# Mutating a nanobody against a helix-turn-helix protein

The target was a helix-turn-helix protein from Bacillaceae, or possibly one domain of it. Its binding site lay on helices and adjoining loops, where a hydrophobic patch bordered a stretch rich in arginine and lysine.

Target sequence: MKGKRKNRTKLGKWLDQHGIEQQELEQETGVSRNTISRLCNNKTHIPSFPVVQKVIRAVRKVERNAKITDFWDM

Starting nanobody (VHH) sequence: QVQLVESGGGLVQAGGSLRLSCAASRYTFDSYIMAWFRRAPGKEREFVAAIDDLDGSTYYADSVKGRFTISRDHAKNTVSLQMNSLRPEDTAVYYCAIIPLLSRSSSEPEFDYWGQGTRVTVSA

Structure prediction before any mutation:
């Protein structure tokens, strides 16, 4: 059973729902491990647009109609 | 080939307004973001604003939020940047970009399309 944290973000929950490990997202996006961890486990972290771009591109390979606003308030 | 042509730059007094426009040639991307970036002399290019083609959602850098508005005219294939309450630190060359989001095959690099830029100078 994969561990869950109380501070799991919308992106983190999306990964859990799709059975995607944070390591897989790191490999797909080229975003550092520490940044991926913050995106998935820190609800107060606000990503830069270059990071948002890389992540949403990867997410849309799985869920074509995924929106930036599904994961981040803009 | 996608070609992007920016216009609307110029010299403006602090507190003033400008509206930038970016005309795109024909393109056939399934999913993309249209965005504005800027580069001040001696600095790296920085993000300004973006609009997602899928749903029209917008994203702004903190430094411009509340002062700049990105918009899209899908019929004319243009994106615009309304810049209000301009400050000297907004002085830069502004670039329009199309950032394709849908990747068709594994491992191919994303190829972003950039315009040549339009200069904005904000005097004190």

Residues are numbered sequentially along each chain, not by an antibody scheme. Every structure, and every gain, loss or tie in binding, was computed rather than measured.

In the starting model, binder residues Ile33, Phe47, Ala50, Tyr59 and Ile99 gathered around target Phe49. The binder's Asp30 formed a salt bridge with target Arg64, its Asp52 with target Arg60, and its Glu110 and Asp112 with target Arg57. Each variant carried two binder mutations and was compared with the parent sequence, meaning the best design at that point.

## The Phe49 patch and neighbouring arginines

For D52G with I99L, the model expected binding to fall. Glycine removed the CDR2 carboxylate that had paired with target Arg60, while leucine changed the branching of a CDR3 side chain lying against target Phe49 and Gln53. The variant had no reliable pose, so either lost charge or altered shape could have been responsible.

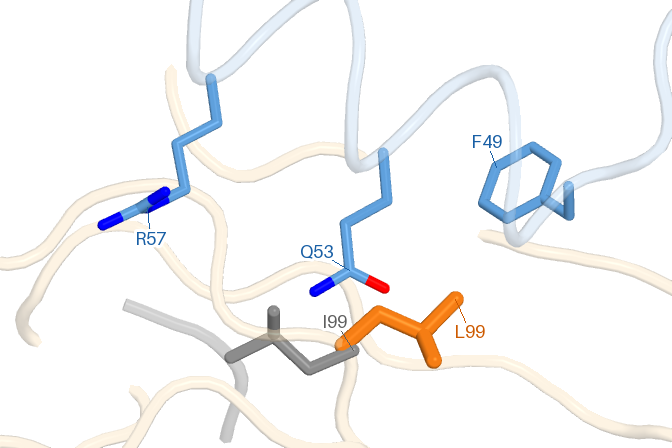
I99L near target Phe49, Gln53 and Arg57, with the old side chain in gray, the new one in orange and target residues in blue. Here and below, any dashes link polar atoms that lie close in one sampled model; the discussion ignores those that don't recur across predictions.

Judging by the prediction, I33R with L102F probably left the binder holding the target less tightly. Ile33 in CDR1 had rested on target Phe49, and Leu102 in CDR3 on target Arg64. The new contacts could not be placed with confidence, but arginine plausibly suited the hydrophobic patch poorly, and phenylalanine may have been too bulky.

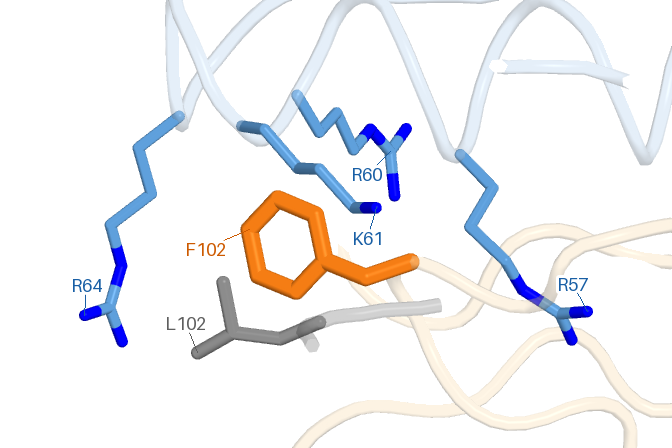
L102F, laid onto the parent's pose, near target Arg57, Arg60, Lys61 and Arg64.

D30S with I99L counted as a predicted loser for binding. Serine removed the CDR1 charge that had paired with target Arg64, and leucine again replaced the isoleucine beside target Phe49 and Gln53. No dependable pose emerged. Recurrence made I99L a suspect, although each time it had accompanied the removal of a salt bridge.

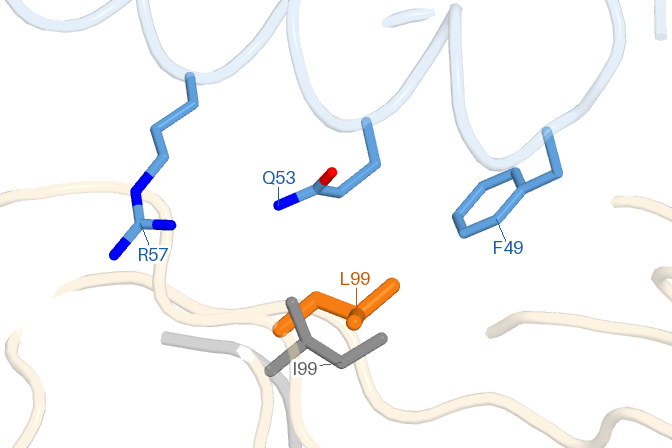
I99L beside target Phe49, Gln53 and Arg57.

With S31Y and Y59A, computed binding came out weaker than for the parent sequence. Ser31 in CDR1 had hydrogen-bonded to target Arg60, and Tyr59 in CDR2 had covered target Phe49 and Met74. The variant's placement was uncertain. Alanine presumably could not replace the ring's packing surface, and a tyrosine may not have fitted where serine had.

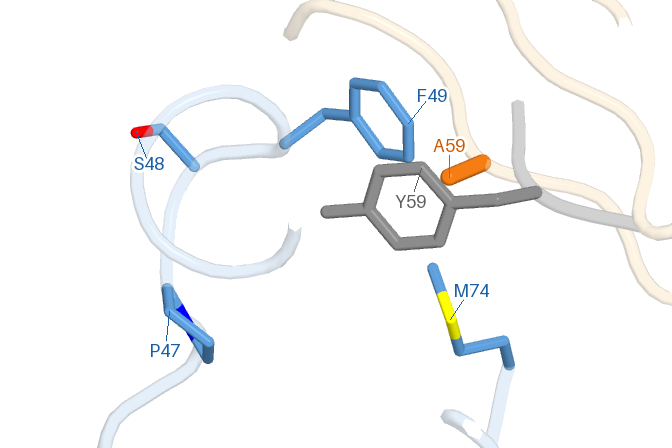
Y59A near target Pro47, Ser48, Phe49 and Met74.

The Y59E and E110R mutations compromised predicted affinity. The first put a carboxylate where an aromatic ring had met target Phe49 and Met74. The second reversed the CDR3 charge paired with target Arg57. Burial of an acid and repulsion between arginines were both plausible costs, though there was no trustworthy pose to show either.

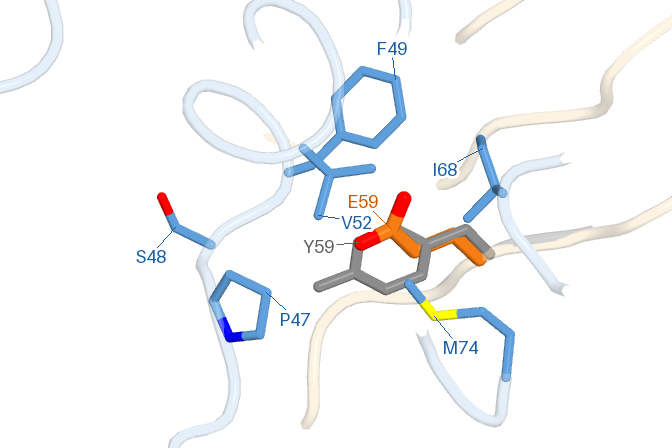
Y59E, laid onto the parent's pose, near target Phe49, Val52, Ile68 and Met74.

For D30S with L54R, binding was expected to drop. Binder Asp30 had paired with target Arg64, and Leu54 in CDR2 had leaned on target Arg60. The model settled on no clear arrangement, but removing an acid and adding a base probably made the binder a poorer match for this positive surface.

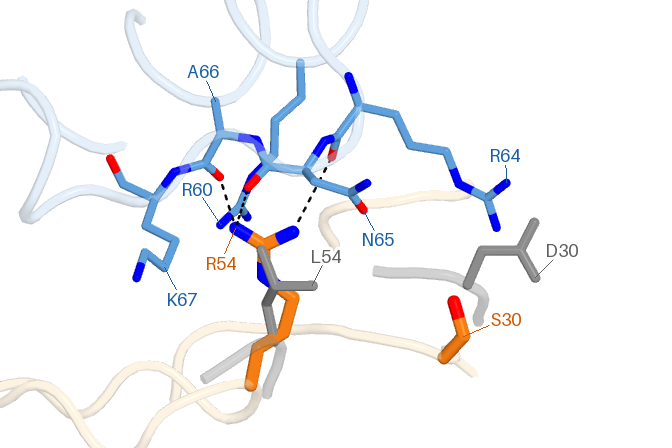
L54R and D30S near target Arg60, Arg64, Asn65 and Lys67.

## CDR3, CDR2 and the helix bearing Gln53 and Arg57

In the model, I99N with E108N probably left the binder gripping the target more tightly. Binder Ile99 had touched target Phe49 and Gln53, whereas Asn99 lay against target Arg57 and hydrogen-bonded to it. Also in CDR3, Glu108 had lacked a steady partner, and Asn108 only grazed target Gly30, Lys54 and Arg57.

The pose shifted, bringing binder Phe111 onto target Gln53. The binder lost hydrogen bonds from Ser31 to target Arg60 and from the Pro100 backbone to target Arg57, along with the packing of its Leu101 on target Ile56. A polar residue at position 99 may have suited this part of the helix, but the rearrangement prevented assigning credit. Both mutations entered the parent sequence.

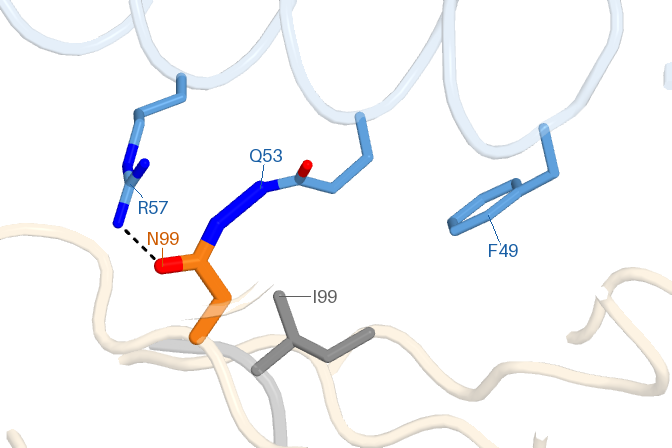
I99N near target Phe49, Gln53 and Arg57.

D52E with Y59K was a heavy loser for predicted binding. Binder Asp52 had paired with target Arg60, and binder Tyr59 by then reached target Ile68 as well as Phe49 and Met74. No credible pose was found. Glutamate kept the charge but may have overshot its partner, while lysine brought a charge to a patch that apparently preferred a ring.

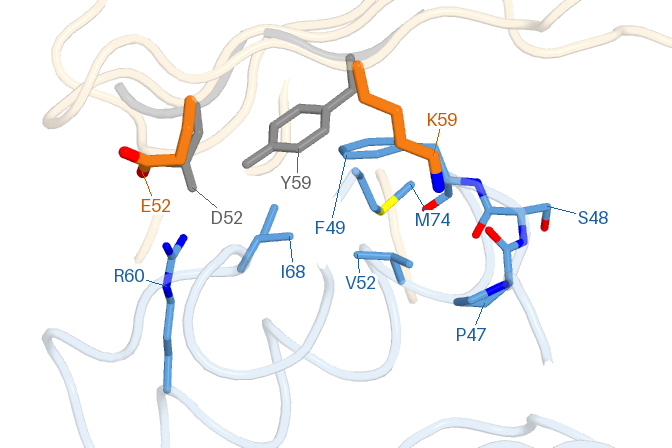
Y59K and D52E, laid onto the parent's pose, near target Phe49, Arg60, Ile68 and Met74.

With N99T and F111R, modelled binding came out stronger than for the parent sequence. Binder position 99 exchanged its contacts with target Arg57 for a hydrogen bond to target Gln53. Binder Phe111 had rested on that glutamine, but Arg111 found no lasting partner. The pose moved again, and binder Glu110 gained a salt bridge to target Lys61 while approaching the like charge of target Glu28. Threonine, branched like isoleucine but bearing a hydroxyl, may have suited this boundary between nonpolar and polar surfaces. Both mutations were carried forward.

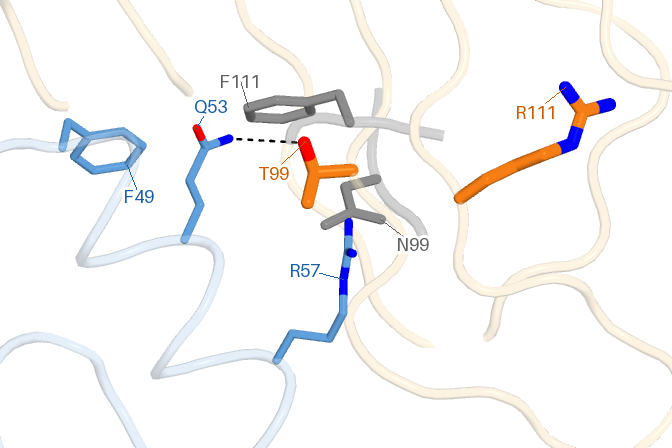
N99T and F111R near target Phe49, Gln53 and Arg57.

The S106G and E110L mutations left predicted affinity about unchanged. Position 106 in CDR3 made no steady contact before or after. Binder Leu110 merely brushed target Arg57, giving up both the attraction to target Lys61 and the repulsion from target Glu28. Those effects may have cancelled, and the parent sequence was retained.

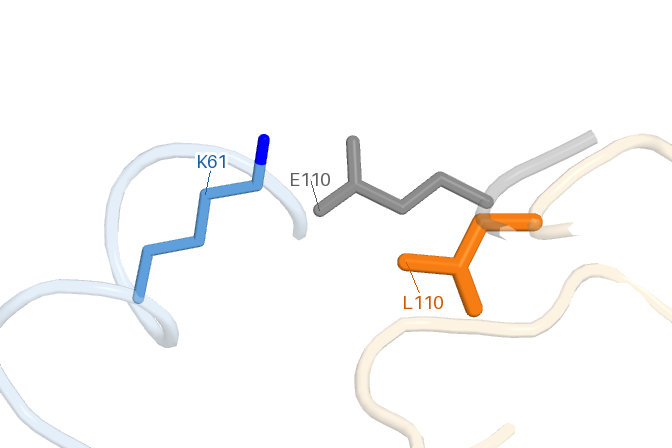
E110L near target Lys61.

For P100V with R104S, the model expected binding to rise. Pro100 in CDR3 had scarcely reached target Arg57, whereas Val100 hydrogen-bonded to it through the backbone. Binder position 104 had no stable contact in either form, and binder Glu110 no longer sat close to target Glu28. Releasing proline's ring constraint may have let the loop settle, and removing an arginine may have eased repulsion from the basic site. This variant became the parent sequence.

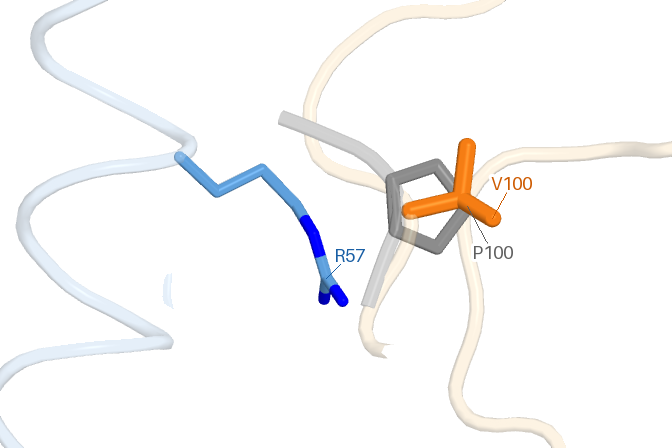
P100V beside target Arg57.

By the model's estimate, T99N with V100Q probably left the binder attached far less tightly. Binder Asn99 lay against target Gln53 without threonine's hydrogen bond, and Gln100 only skimmed target Arg57 without valine's backbone bond. The parent had by then recovered the contacts of its Ser31 with target Arg60 and its Leu101 with target Ile56. Both disappeared, as did the packing of binder Leu102 on Arg60, suggesting that the disturbance spread across the interface.

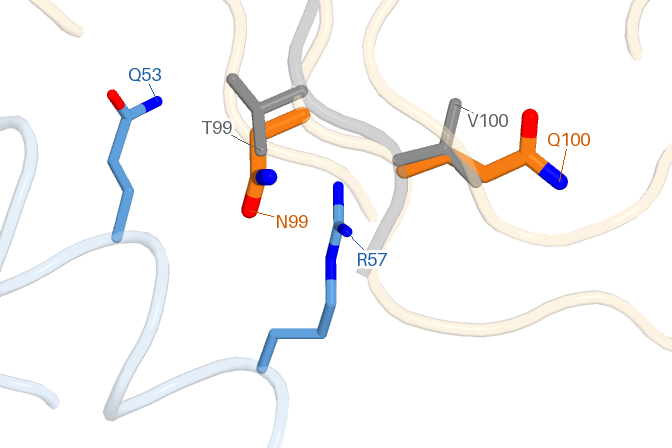
T99N and V100Q near target Gln53 and Arg57.

## The surface around Arg60 and Arg64

S31N with A35Q counted as neutral for predicted binding. In CDR1, Asn31 kept serine's hydrogen bond to target Arg60, packed against that residue and bonded to the backbone of target Arg64. Binder Gln35 hydrogen-bonded to target Gln53, where alanine had made no steady contact. However, binder Val100 lost its bond to target Arg57, and binder Leu101 left target Ile56. Gains in one loop seemingly offset losses in another, and neither mutation was kept.

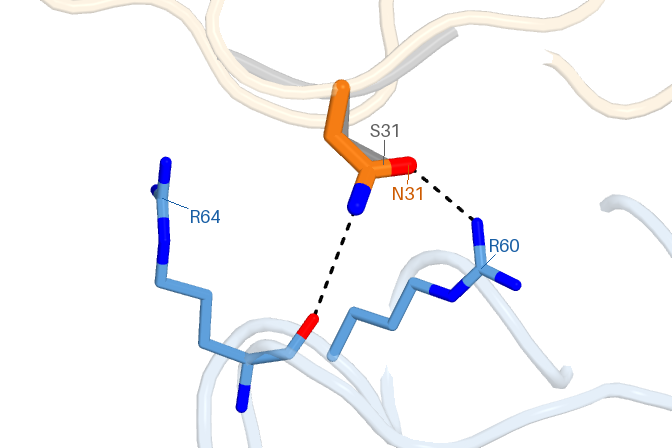
S31N near target Arg60 and Arg64.

With T99N and L102A, computed binding was weaker than for the parent sequence. Asparagine again replaced the hydrogen bond to target Gln53 with simple packing. Binder Leu102 had spanned target Arg60, Lys61 and Arg64, whereas alanine hardly reached Arg64, and binder Ser31 lost its bond to Arg60. Arginine and lysine have long hydrocarbon stems, so shortening the leucine may have sacrificed useful nonpolar contact.

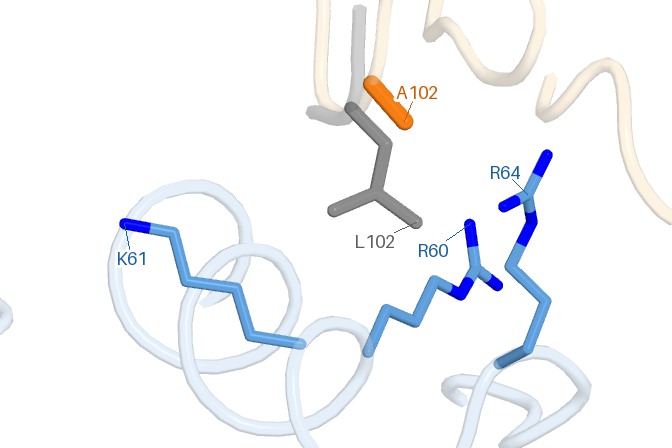
L102A near target Arg60, Lys61 and Arg64.

The S31N and E110L mutations severely compromised predicted affinity. Binder Asn31 bonded to the backbone of target Arg64 but lost serine's bond to target Arg60. Binder Glu110 by then only grazed target Lys61, while Leu110 packed against both Lys61 and Arg57, and binder Thr99 also met Arg57. Meanwhile, the binder's Val100, Leu101 and Leu102 lost their respective contacts with target Arg57, Ile56 and Arg60. Each mutation had appeared in a neutral variant, so their effects apparently depended on the surrounding sequence.

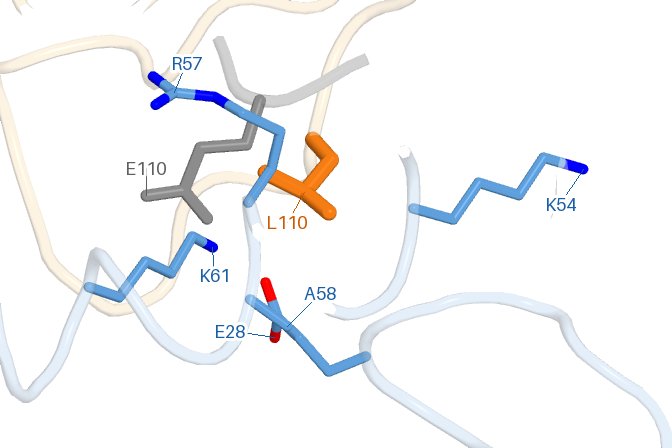
E110L, with the parent laid onto the new pose, near target Glu28, Lys54, Arg57 and Lys61.

For D30P with D55G, the model expected binding to decline. Binder position 30 touched target Arg64 only lightly in either form, and glycine in CDR2 gave up Asp55's faint contact with target Lys67. Binder Leu102 also slipped off target Arg60. The direct contacts explained little, though losing two negative charges or changing loop flexibility may have mattered.

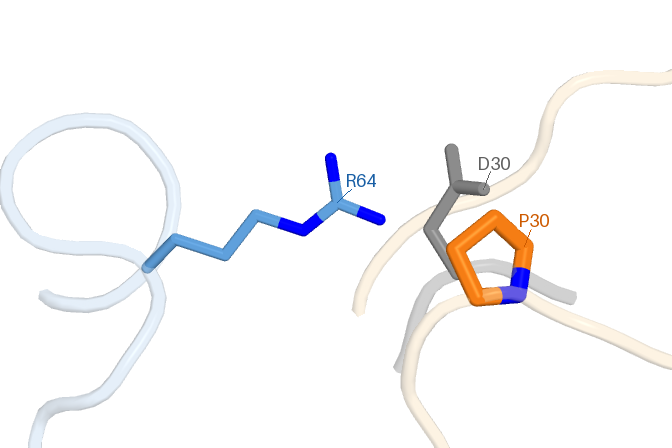
D30P near target Arg64.

## Where CDR1 meets Phe49

According to the prediction, I33T with T99L probably left the binder holding on far less tightly. Binder Ile33 had packed against target Phe49, and binder Thr99 had hydrogen-bonded to target Gln53. The variant could not be placed reliably. It made a hydrophobic contact more polar and removed a hydrogen-bonding group, plausibly mismatching both partners.

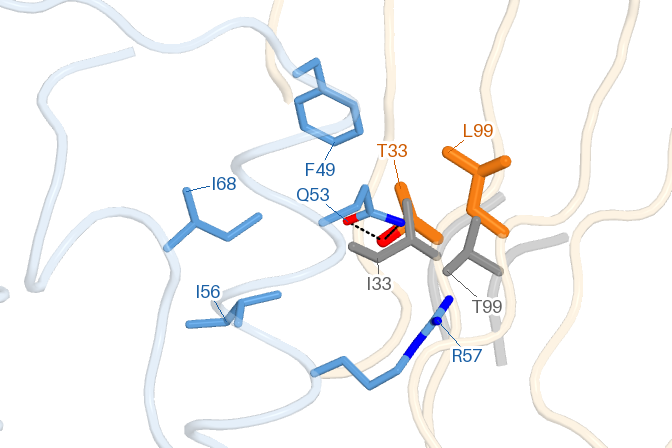
I33T and T99L near target Phe49, Gln53, Ile56, Arg57 and Ile68.

I33N with R111Q was a predicted loser by a wide margin. Asparagine put an amide in place of the hydrocarbon against target Phe49, and glutamine replaced a binder arginine that had only brushed target Arg57. No convincing pose resulted. Position 33 seemed the likelier cause, since every polar replacement there accompanied a loss, although none was tested alone.

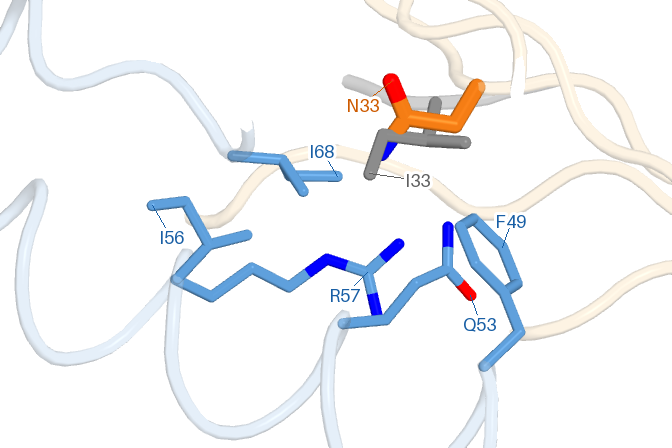
I33N near target Phe49, Gln53, Ile56, Arg57 and Ile68.

## The whole interface

The best design was the variant that introduced P100V and R104S. Relative to the start it carried I99T, P100V, R104S, E108N and F111R, all in CDR3. Its predicted binding was far better than the starting design's, and its interface was modelled with moderate confidence.

Final sequence: QVQLVESGGGLVQAGGSLRLSCAASRYTFDSYIMAWFRRAPGKEREFVAAIDDLDGSTYYADSVKGRFTISRDHAKNTVSLQMNSLRPEDTAVYYCAITVLLSSSSSNPERDYWGQGTRVTVSA

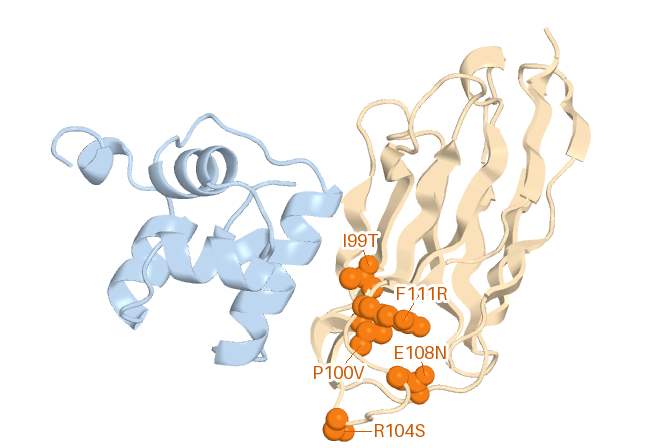
The final complex, with the target in pale blue, the binder in pale orange and side chains that differ from the start as orange spheres.

Because mutations came in pairs, preferences at single positions remained inferences. The predictions favored a hydrophobic cradle for target Phe49, built from binder Ile33, Phe47, Ala50 and Tyr59. The tyrosine extended to target Ile68 and Met74, and binder Phe37 met target Pro50.

Along the basic surface, the favored binder combined acids with aliphatic side chains. Its Asp52 and Asp112 paired with target Arg60 and Arg57, respectively, and its Ser31 hydrogen-bonded to Arg60. Its Leu54, Leu101 and Leu102 packed around Arg60 and neighbouring target residues. Within CDR3, the predictions favored a small polar threonine at position 99 for target Gln53, followed by a valine whose backbone engaged target Arg57.

The predictions argued against polar residues at binder position 33, small or charged ones at 59, leucine at 99, replacing Asp52 or Leu102, and placing arginine at 54 or 110. Extra contacts elsewhere brought no predicted benefit when they came at the expense of those made by binder residues 100 to 102.